Scientist: The target is a DUF3892 domain-containing protein from a Betaproteobacteria bacterium, with this sequence: MSARRIKAVRTRRLKGNEEVTHLGEGPGSGYRWLSVREVIRAIEAGERFYIEAGSESLLLSVQKASDGRKSLAVGFEPSAELLLTLPRDPG

The starting minibinder is: SRVSRAEVRRLFERYFGGDPARFRERVMRLLVEEAGVPPEEARRALRIVESGFDSLPPELFRELLRALASGDVDAVIRAVRRIQEAHREAVRAR

The two are predicted to dock like this:
Amino acid sequence: MSARRIKAVRTRRLKGNEEVTHLGEGPGSGYRWLSVREVIRAIEAGERFYIEAGSESLLLSVQKASDGRKSLAVGFEPSAELLLTLPRDPG
Amino acid sequence: SRVSRAEVRRLFERYFGGDPARFRERVMRLLVEEAGVPPEEARRALRIVESGFDSLPPELFRELLRALASGDVDAVIRAVRRIQEAHREAVRAR
């Protein structure tokens, strides 16, 4: 149906790389924090999520690696770079 | 009958070798060089198309892939616009 907006991210460093661990979702004044796994499961259940990147709204999808590991993507690319442009603090 | 994601992926493999770069190049060529769409507008449309490829209804992407394979510019424009409309409906403007 209608997509849920991701407004912010939480990250951690892993082996020198910044990695998204949670996504901040919600309309209005409050954020709801969802783990990456929770968002993946929601997408697989038929829910849609999007981010704002510049003037564009971009839908998230799930990619599955050859070893079965799942990750969030935007279009044909892993989403990490775009997600890392989001605020860490909901403001 | 319903269009499946598997069918869309088979067409993507068949027409473009499953290669996003070949897909992007073909879309940009048809929109910009053949249809005369301004390049920045075509890039925005392509970003929306790509972001919805695995999320929006697969019949939209079967239509687009078939139009791209045939080189029918008017069909490509129609397919892209239908995807943009579905995208707008999915990401409510609020």

Colleague: Every structure and binding outcome here is computed, and none is measured.

Scientist: Suppose I say that the binder recognizes the target less well with arginine in place of Phe23, serine in place of Asp54, phenylalanine in place of Leu56 and phenylalanine in place of Arg92. True?

Colleague: True, predicted recognition is greatly impaired, and the design has no reliable placement. Originally, Phe23 rests against target Phe76 and Leu56 against target Leu59, while Asp54 and Arg92 only graze target Ser61 and Ser2. Putting a charge at an aromatic contact could be costly, but no single substitution can be blamed. The starting design remains the reference.

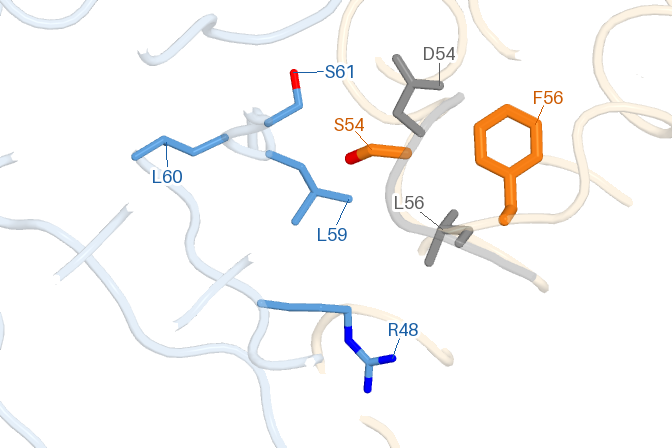
Phenylalanine in place of Leu56 and serine in place of Asp54 near target Arg48, Leu59, Leu60 and Ser61, with old side chains gray, new ones orange and target residues blue. The close-ups each come from a single predicted structure, whose polar contacts are dashed; some don't hold up in repeat predictions, and the text doesn't count them.

Scientist: Does tyrosine in place of the binder's Val91 disrupt association?

Colleague: Yes, predicted association is severely disrupted. Val91, in the fifth helix, sits against Tyr50 and Ser57 on the target's strands. With tyrosine, no dependable complex emerges, perhaps because its ring is too large for that space.

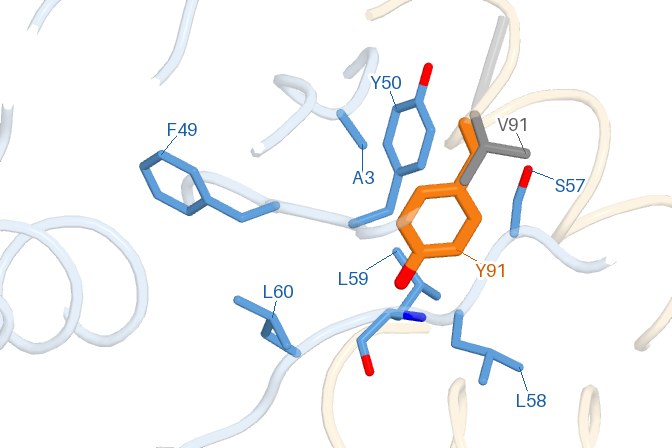
Tyrosine in place of Val91, laid onto the reference pose near target Tyr50, Ser57 and Leu59.

Scientist: Briefly, what does valine in place of the binder's Ser51 do to binding?

Colleague: It sharply impairs predicted binding. Ser51, in the third helix, nestles against target Leu58 and Leu59 and hydrogen-bonds to the Leu59 backbone. Valine is bulkier and has no hydroxyl to offer, which may be why its binding position is uncertain.

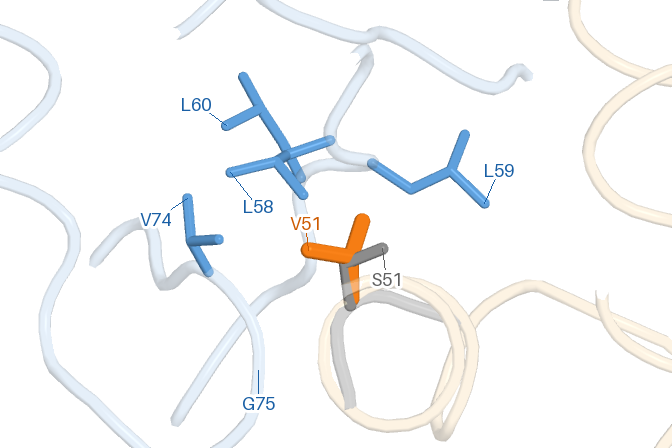
Valine in place of Ser51, laid onto the reference pose near target Leu58, Leu59 and Leu60.

Scientist: Should the binder keep, gain or lose binding with lysine in place of Arg24, methionine in place of Ser55, isoleucine in place of Leu56 and glycine in place of Ala90?

Colleague: It is expected to lose a great deal, and it finds no settled position. In the reference, Arg24 forms a salt bridge with target Glu77. Ser55 hydrogen-bonds with target Arg48 and Leu60 and, like Leu56, touches target Leu59. Ala90 makes a backbone hydrogen bond with target Ala3. Any of these contacts could be suffering.

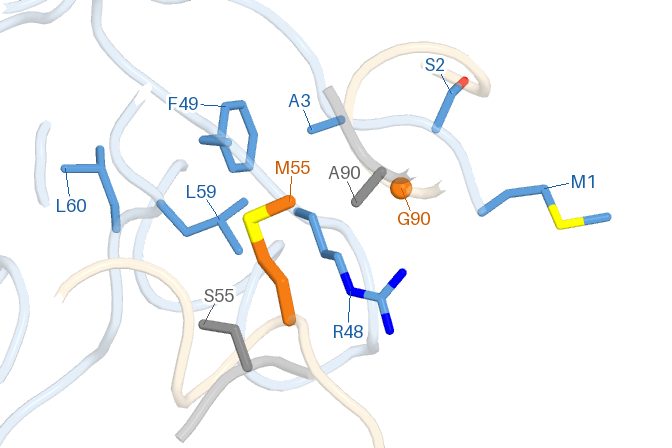
Methionine in place of Ser55 and glycine in place of Ala90, laid onto the reference pose near target Ala3, Arg48, Leu59 and Leu60.

Scientist: With serine in place of its Glu50, does the binder hold the target more or less avidly?

Colleague: More avidly, the predictions suggest. Both residues lie against target Phe76 from the third helix, and a small neutral side chain may suit that ring better than a long acidic one. The contacts alone don't explain the gain, since binder Ser55 also loses its contact with target Leu59 and its hydrogen bond to the target's Leu60 backbone. This design becomes the reference.

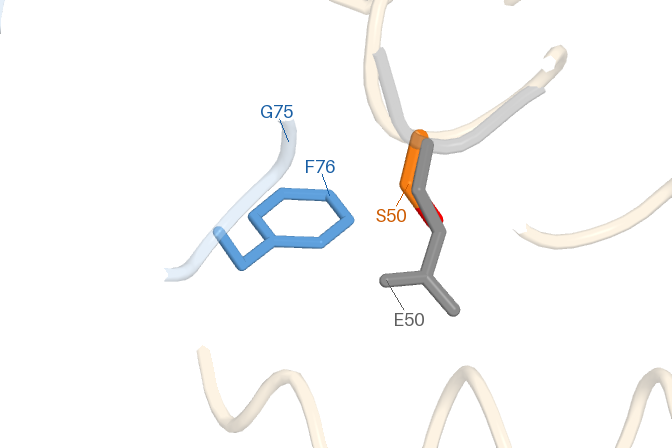
Serine in place of Glu50 beside target Gly75 and Phe76.

Scientist: Give the expected outcome for a binder with serine in place of Arg47, alanine in place of Ser50, isoleucine in place of Ser51 and asparagine in place of Ala93.

Colleague: Binding is likely to be greatly impaired relative to the reference, and no trustworthy arrangement is found. The substitutions remove Arg47's salt bridge with target Glu56, the hydroxyl of Ser51 near target Leu59, and that of Ser50 beside target Phe76. Ala93 has no steady contact to lose. This design cannot separate their effects.

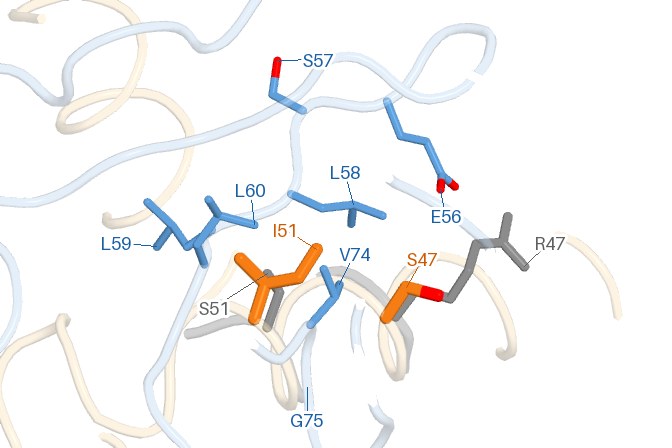
Isoleucine in place of Ser51 and serine in place of Arg47, laid onto the reference pose near target Glu56, Leu58 and Leu59.

Scientist: True or false: recognition suffers when the binder has phenylalanine in place of Arg47, tyrosine in place of Leu56, glutamine in place of Pro57 and glutamine in place of Arg94.

Colleague: True, predicted recognition suffers badly, with no credible docking. Phenylalanine cannot replace the salt bridge to target Glu56, and tyrosine adds bulk where Leu56 meets target Leu59. Pro57 and Arg94 only brush target Arg48 and Ser2, though losing proline could loosen its loop. Which substitution matters most is unresolved.

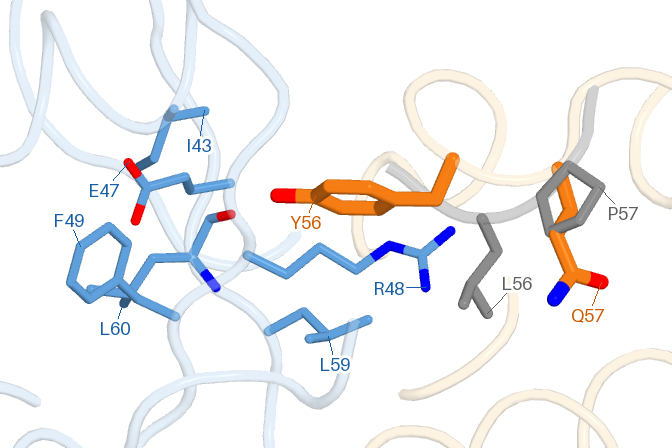
Tyrosine in place of Leu56 and glutamine in place of Pro57, laid onto the reference pose near target Glu47, Arg48 and Leu59.

Scientist: Is association disrupted by leucine in place of the binder's Ile48?

Colleague: Yes, heavily, in the predictions, and the binder's placement becomes unreliable. Ile48 only skims target Leu58, so its contacts don't explain this. Its shape may help position the third helix.

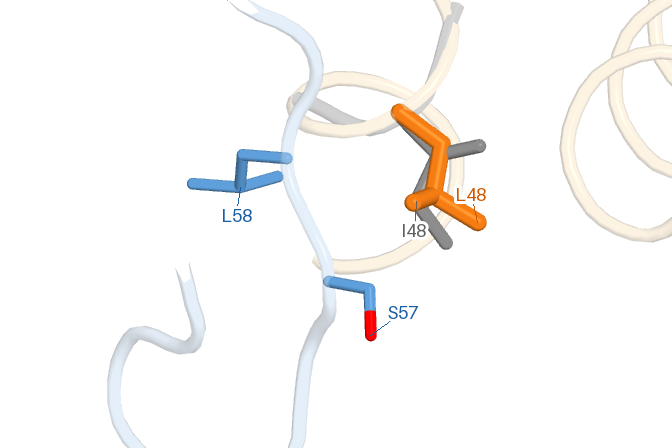
Leucine in place of Ile48 near target Ser57 and Leu58.

Scientist: In short, what about asparagine in place of the binder's Ser50?

Colleague: It greatly impairs predicted binding. Asparagine still meets target Phe76, and binder Ser55 even regains its contacts with target Leu59 and Leu60, so more contacts need not mean a better design. Serine outperforms both glutamate and asparagine, which suggests that small size matters more here than neutrality alone.

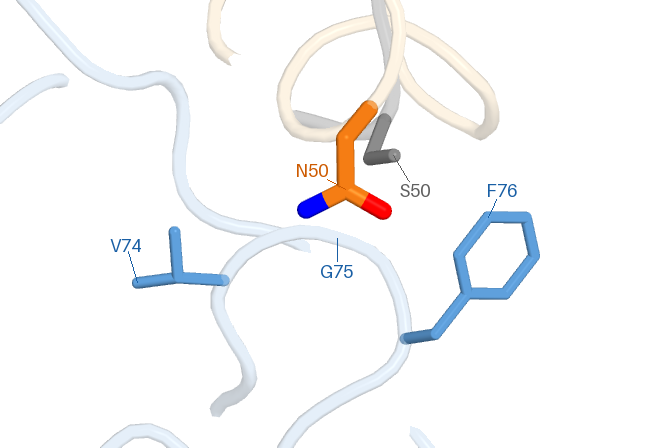
Asparagine in place of Ser50 beside target Val74, Gly75 and Phe76.

Scientist: Would asparagine in place of the binder's Arg44 keep, gain or lose binding?

Colleague: A large loss is expected. In the reference, Arg44 touches target Glu56 only lightly from the third helix. Asparagine makes closer contact, but binder Arg47 loses its salt bridge with that glutamate. I infer that this acidic spot favors positive charge over a neutral contact.

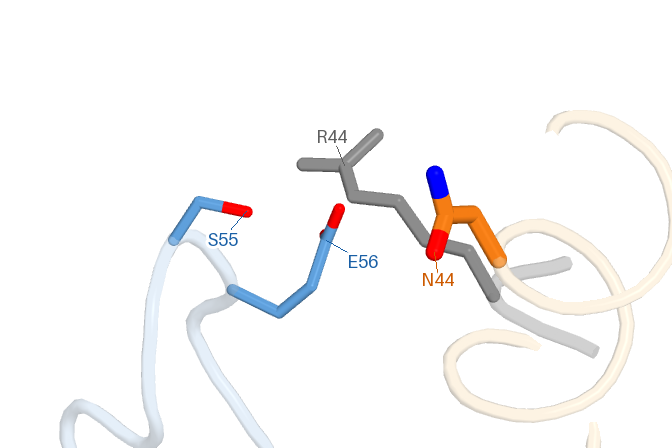
Asparagine in place of Arg44 near target Ser55 and Glu56.

Scientist: With only isoleucine in place of its Ser51, does the binder hold on more or less avidly?

Colleague: Far less avidly, by prediction, with no dependable bound position. Like valine, isoleucine puts a branched hydrocarbon where serine hydrogen-bonds to the target's Leu59 backbone. This substitution could by itself account for the decline of the earlier design containing it.

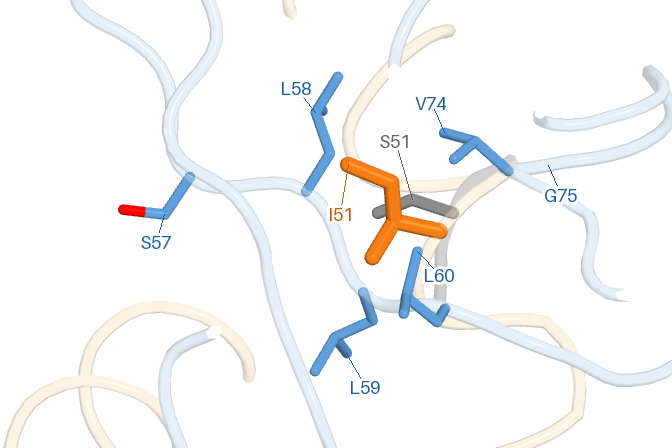
Isoleucine in place of Ser51, laid onto the reference pose near target Leu58, Leu59 and Val74.

Scientist: Report the expected outcome of leucine in place of the binder's Val91.

Colleague: Binding is likely to fall far below that of the reference. Leucine keeps the contacts with target Tyr50 and Ser57, and binder Ala90 gains one with target Arg48, so the contacts don't explain the drop. Taken with tyrosine, it suggests that this site favors valine's compact shape.

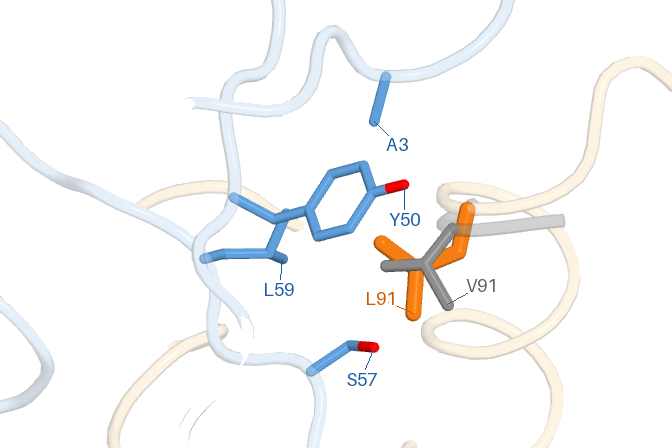
Leucine in place of Val91 near target Ala3, Tyr50, Ser57 and Leu59.

Scientist: Methionine in place of the binder's Ser51 would impair recognition. True?

Colleague: True, predicted recognition is severely impaired, and the complex is poorly defined. Methionine is flexible and unbranched, so branching alone seems not to be the trouble. All three replacements are larger than serine and lack its hydroxyl for bonding to target Leu59, and either feature could be responsible.

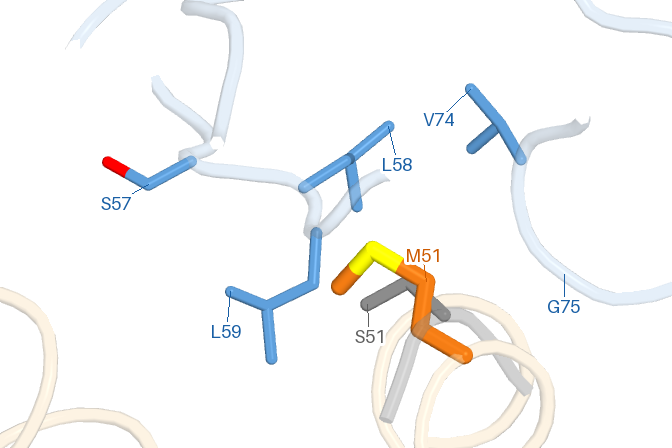
Methionine in place of Ser51, laid onto the reference pose near target Leu58, Leu59 and Val74.

Scientist: Does glycine in place of the binder's Ala93 disrupt association?

Colleague: No, predicted association is essentially unaffected. Ala93, in the binder's tail, has no steady target contact, and glycine just grazes target Ser2. Binder Ala90 picks up a contact with target Arg48 without evident benefit. The position seems peripheral, and the reference keeps alanine.

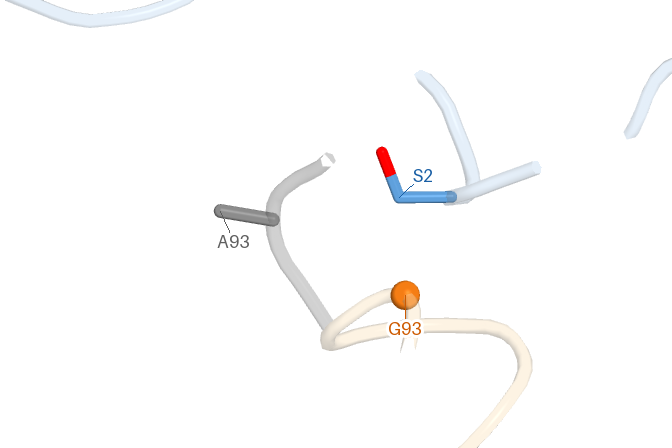
Glycine in place of Ala93 near target Ser2, with the reference binder laid onto the new pose.

Scientist: Briefly, how does valine in place of the binder's Ser55 affect binding?

Colleague: It improves predicted binding. In the reference, this loop serine hydrogen-bonds through its backbone to target Arg48. Valine gives up that bond and sits against target Arg48, Leu59 and Ser61. Its methyl groups plausibly suit the leucine and the hydrocarbon stretch of the arginine. This becomes the reference, carrying Ser50 and Val55.

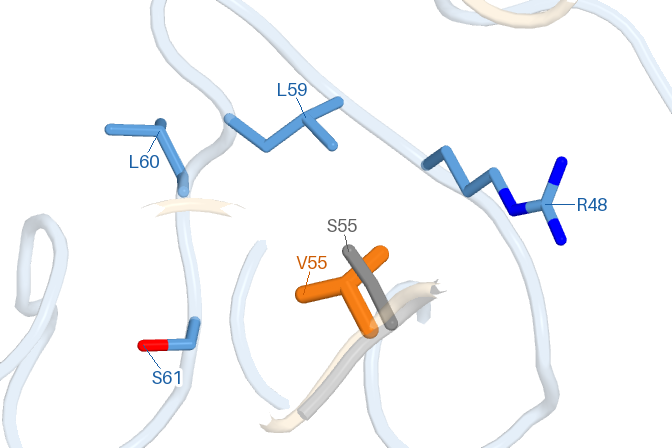
Valine in place of Ser55 among target Arg48, Leu59, Leu60 and Ser61.

Scientist: Should the binder keep, gain or lose binding with lysine in place of Asp54, alanine in place of Asp74, valine in place of Ala90 and asparagine in place of Arg94?

Colleague: It is expected to gain. Lys54 rests against target Ser61, which aspartate only brushes. Val90 keeps the backbone hydrogen bond with target Ala3 and adds packing against target Ala3 and Arg48. Binder positions 74 and 94 have no steady target contact before or after. The closer packing may explain the gain, but no substitution can take sole credit. All four are carried forward.

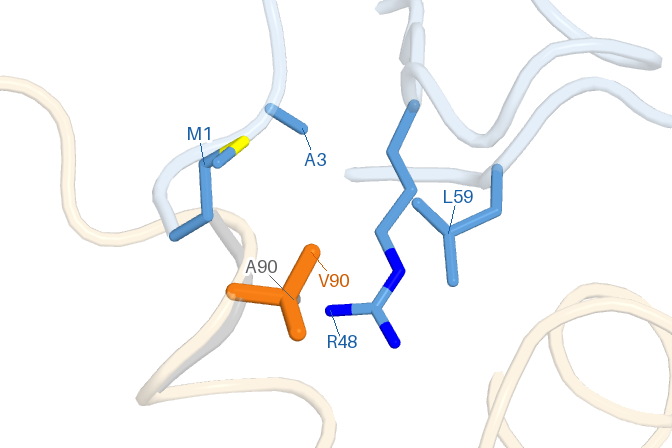
Valine in place of Ala90 near target Met1, Ala3, Arg48 and Leu59.

Scientist: Which design is best overall?

Colleague: That one, with Ser50, Lys54, Val55, Ala74, Val90 and Asn94. Its modelled interface is confident, and its predicted binding is far better than at the start. Its sequence is: SRVSRAEVRRLFERYFGGDPARFRERVMRLLVEEAGVPPEEARRALRIVSSGFKVLPPELFRELLRALASGDVAAVIRAVRRIQEAHREVVRAN

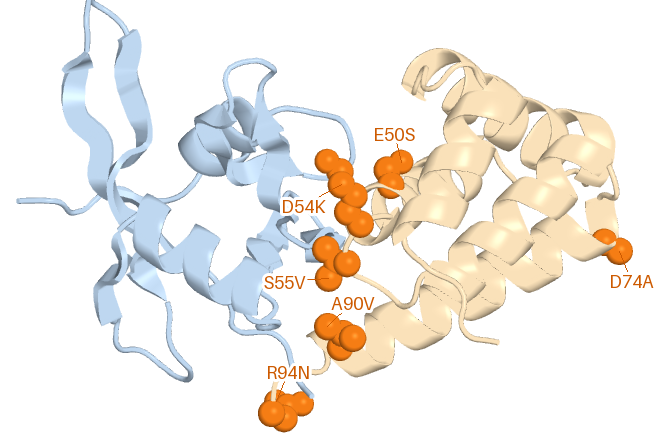
The whole final complex, with the target pale blue, the binder pale orange and the side chains that differ from the start as orange spheres.

Scientist: So what does this target want from a binder?

Colleague: The predictions favor a close fit along the target strand from Glu56 to Leu59. Keep binder Ser51 and His87 for their hydrogen bonds to the backbone of target Leu59 and Ser57, and compact Val91 against target Tyr50 and Ser57. Modest hydrophobic side chains, binder Val55 and Leu56, cover target Leu59. Binder Val90 and Lys54 add packing at the edges, though their benefit appears only in combination.

Target Phe76 is surrounded by binder Phe12, Pro20, Phe23 and Phe53, with a small serine favored at binder position 50. Target Glu56 pairs with binder Arg47, with Arg44 alongside, and target Glu77 with binder Arg24. Several of these, including His87 and the residues around Ser50, are supported mainly by their modelled contacts, having never been changed alone.

In the binder, the predictions argue against larger hydrophobic residues at 51, leucine or tyrosine at 91, asparagine at 44 or 50, and even the conservative leucine in place of Ile48.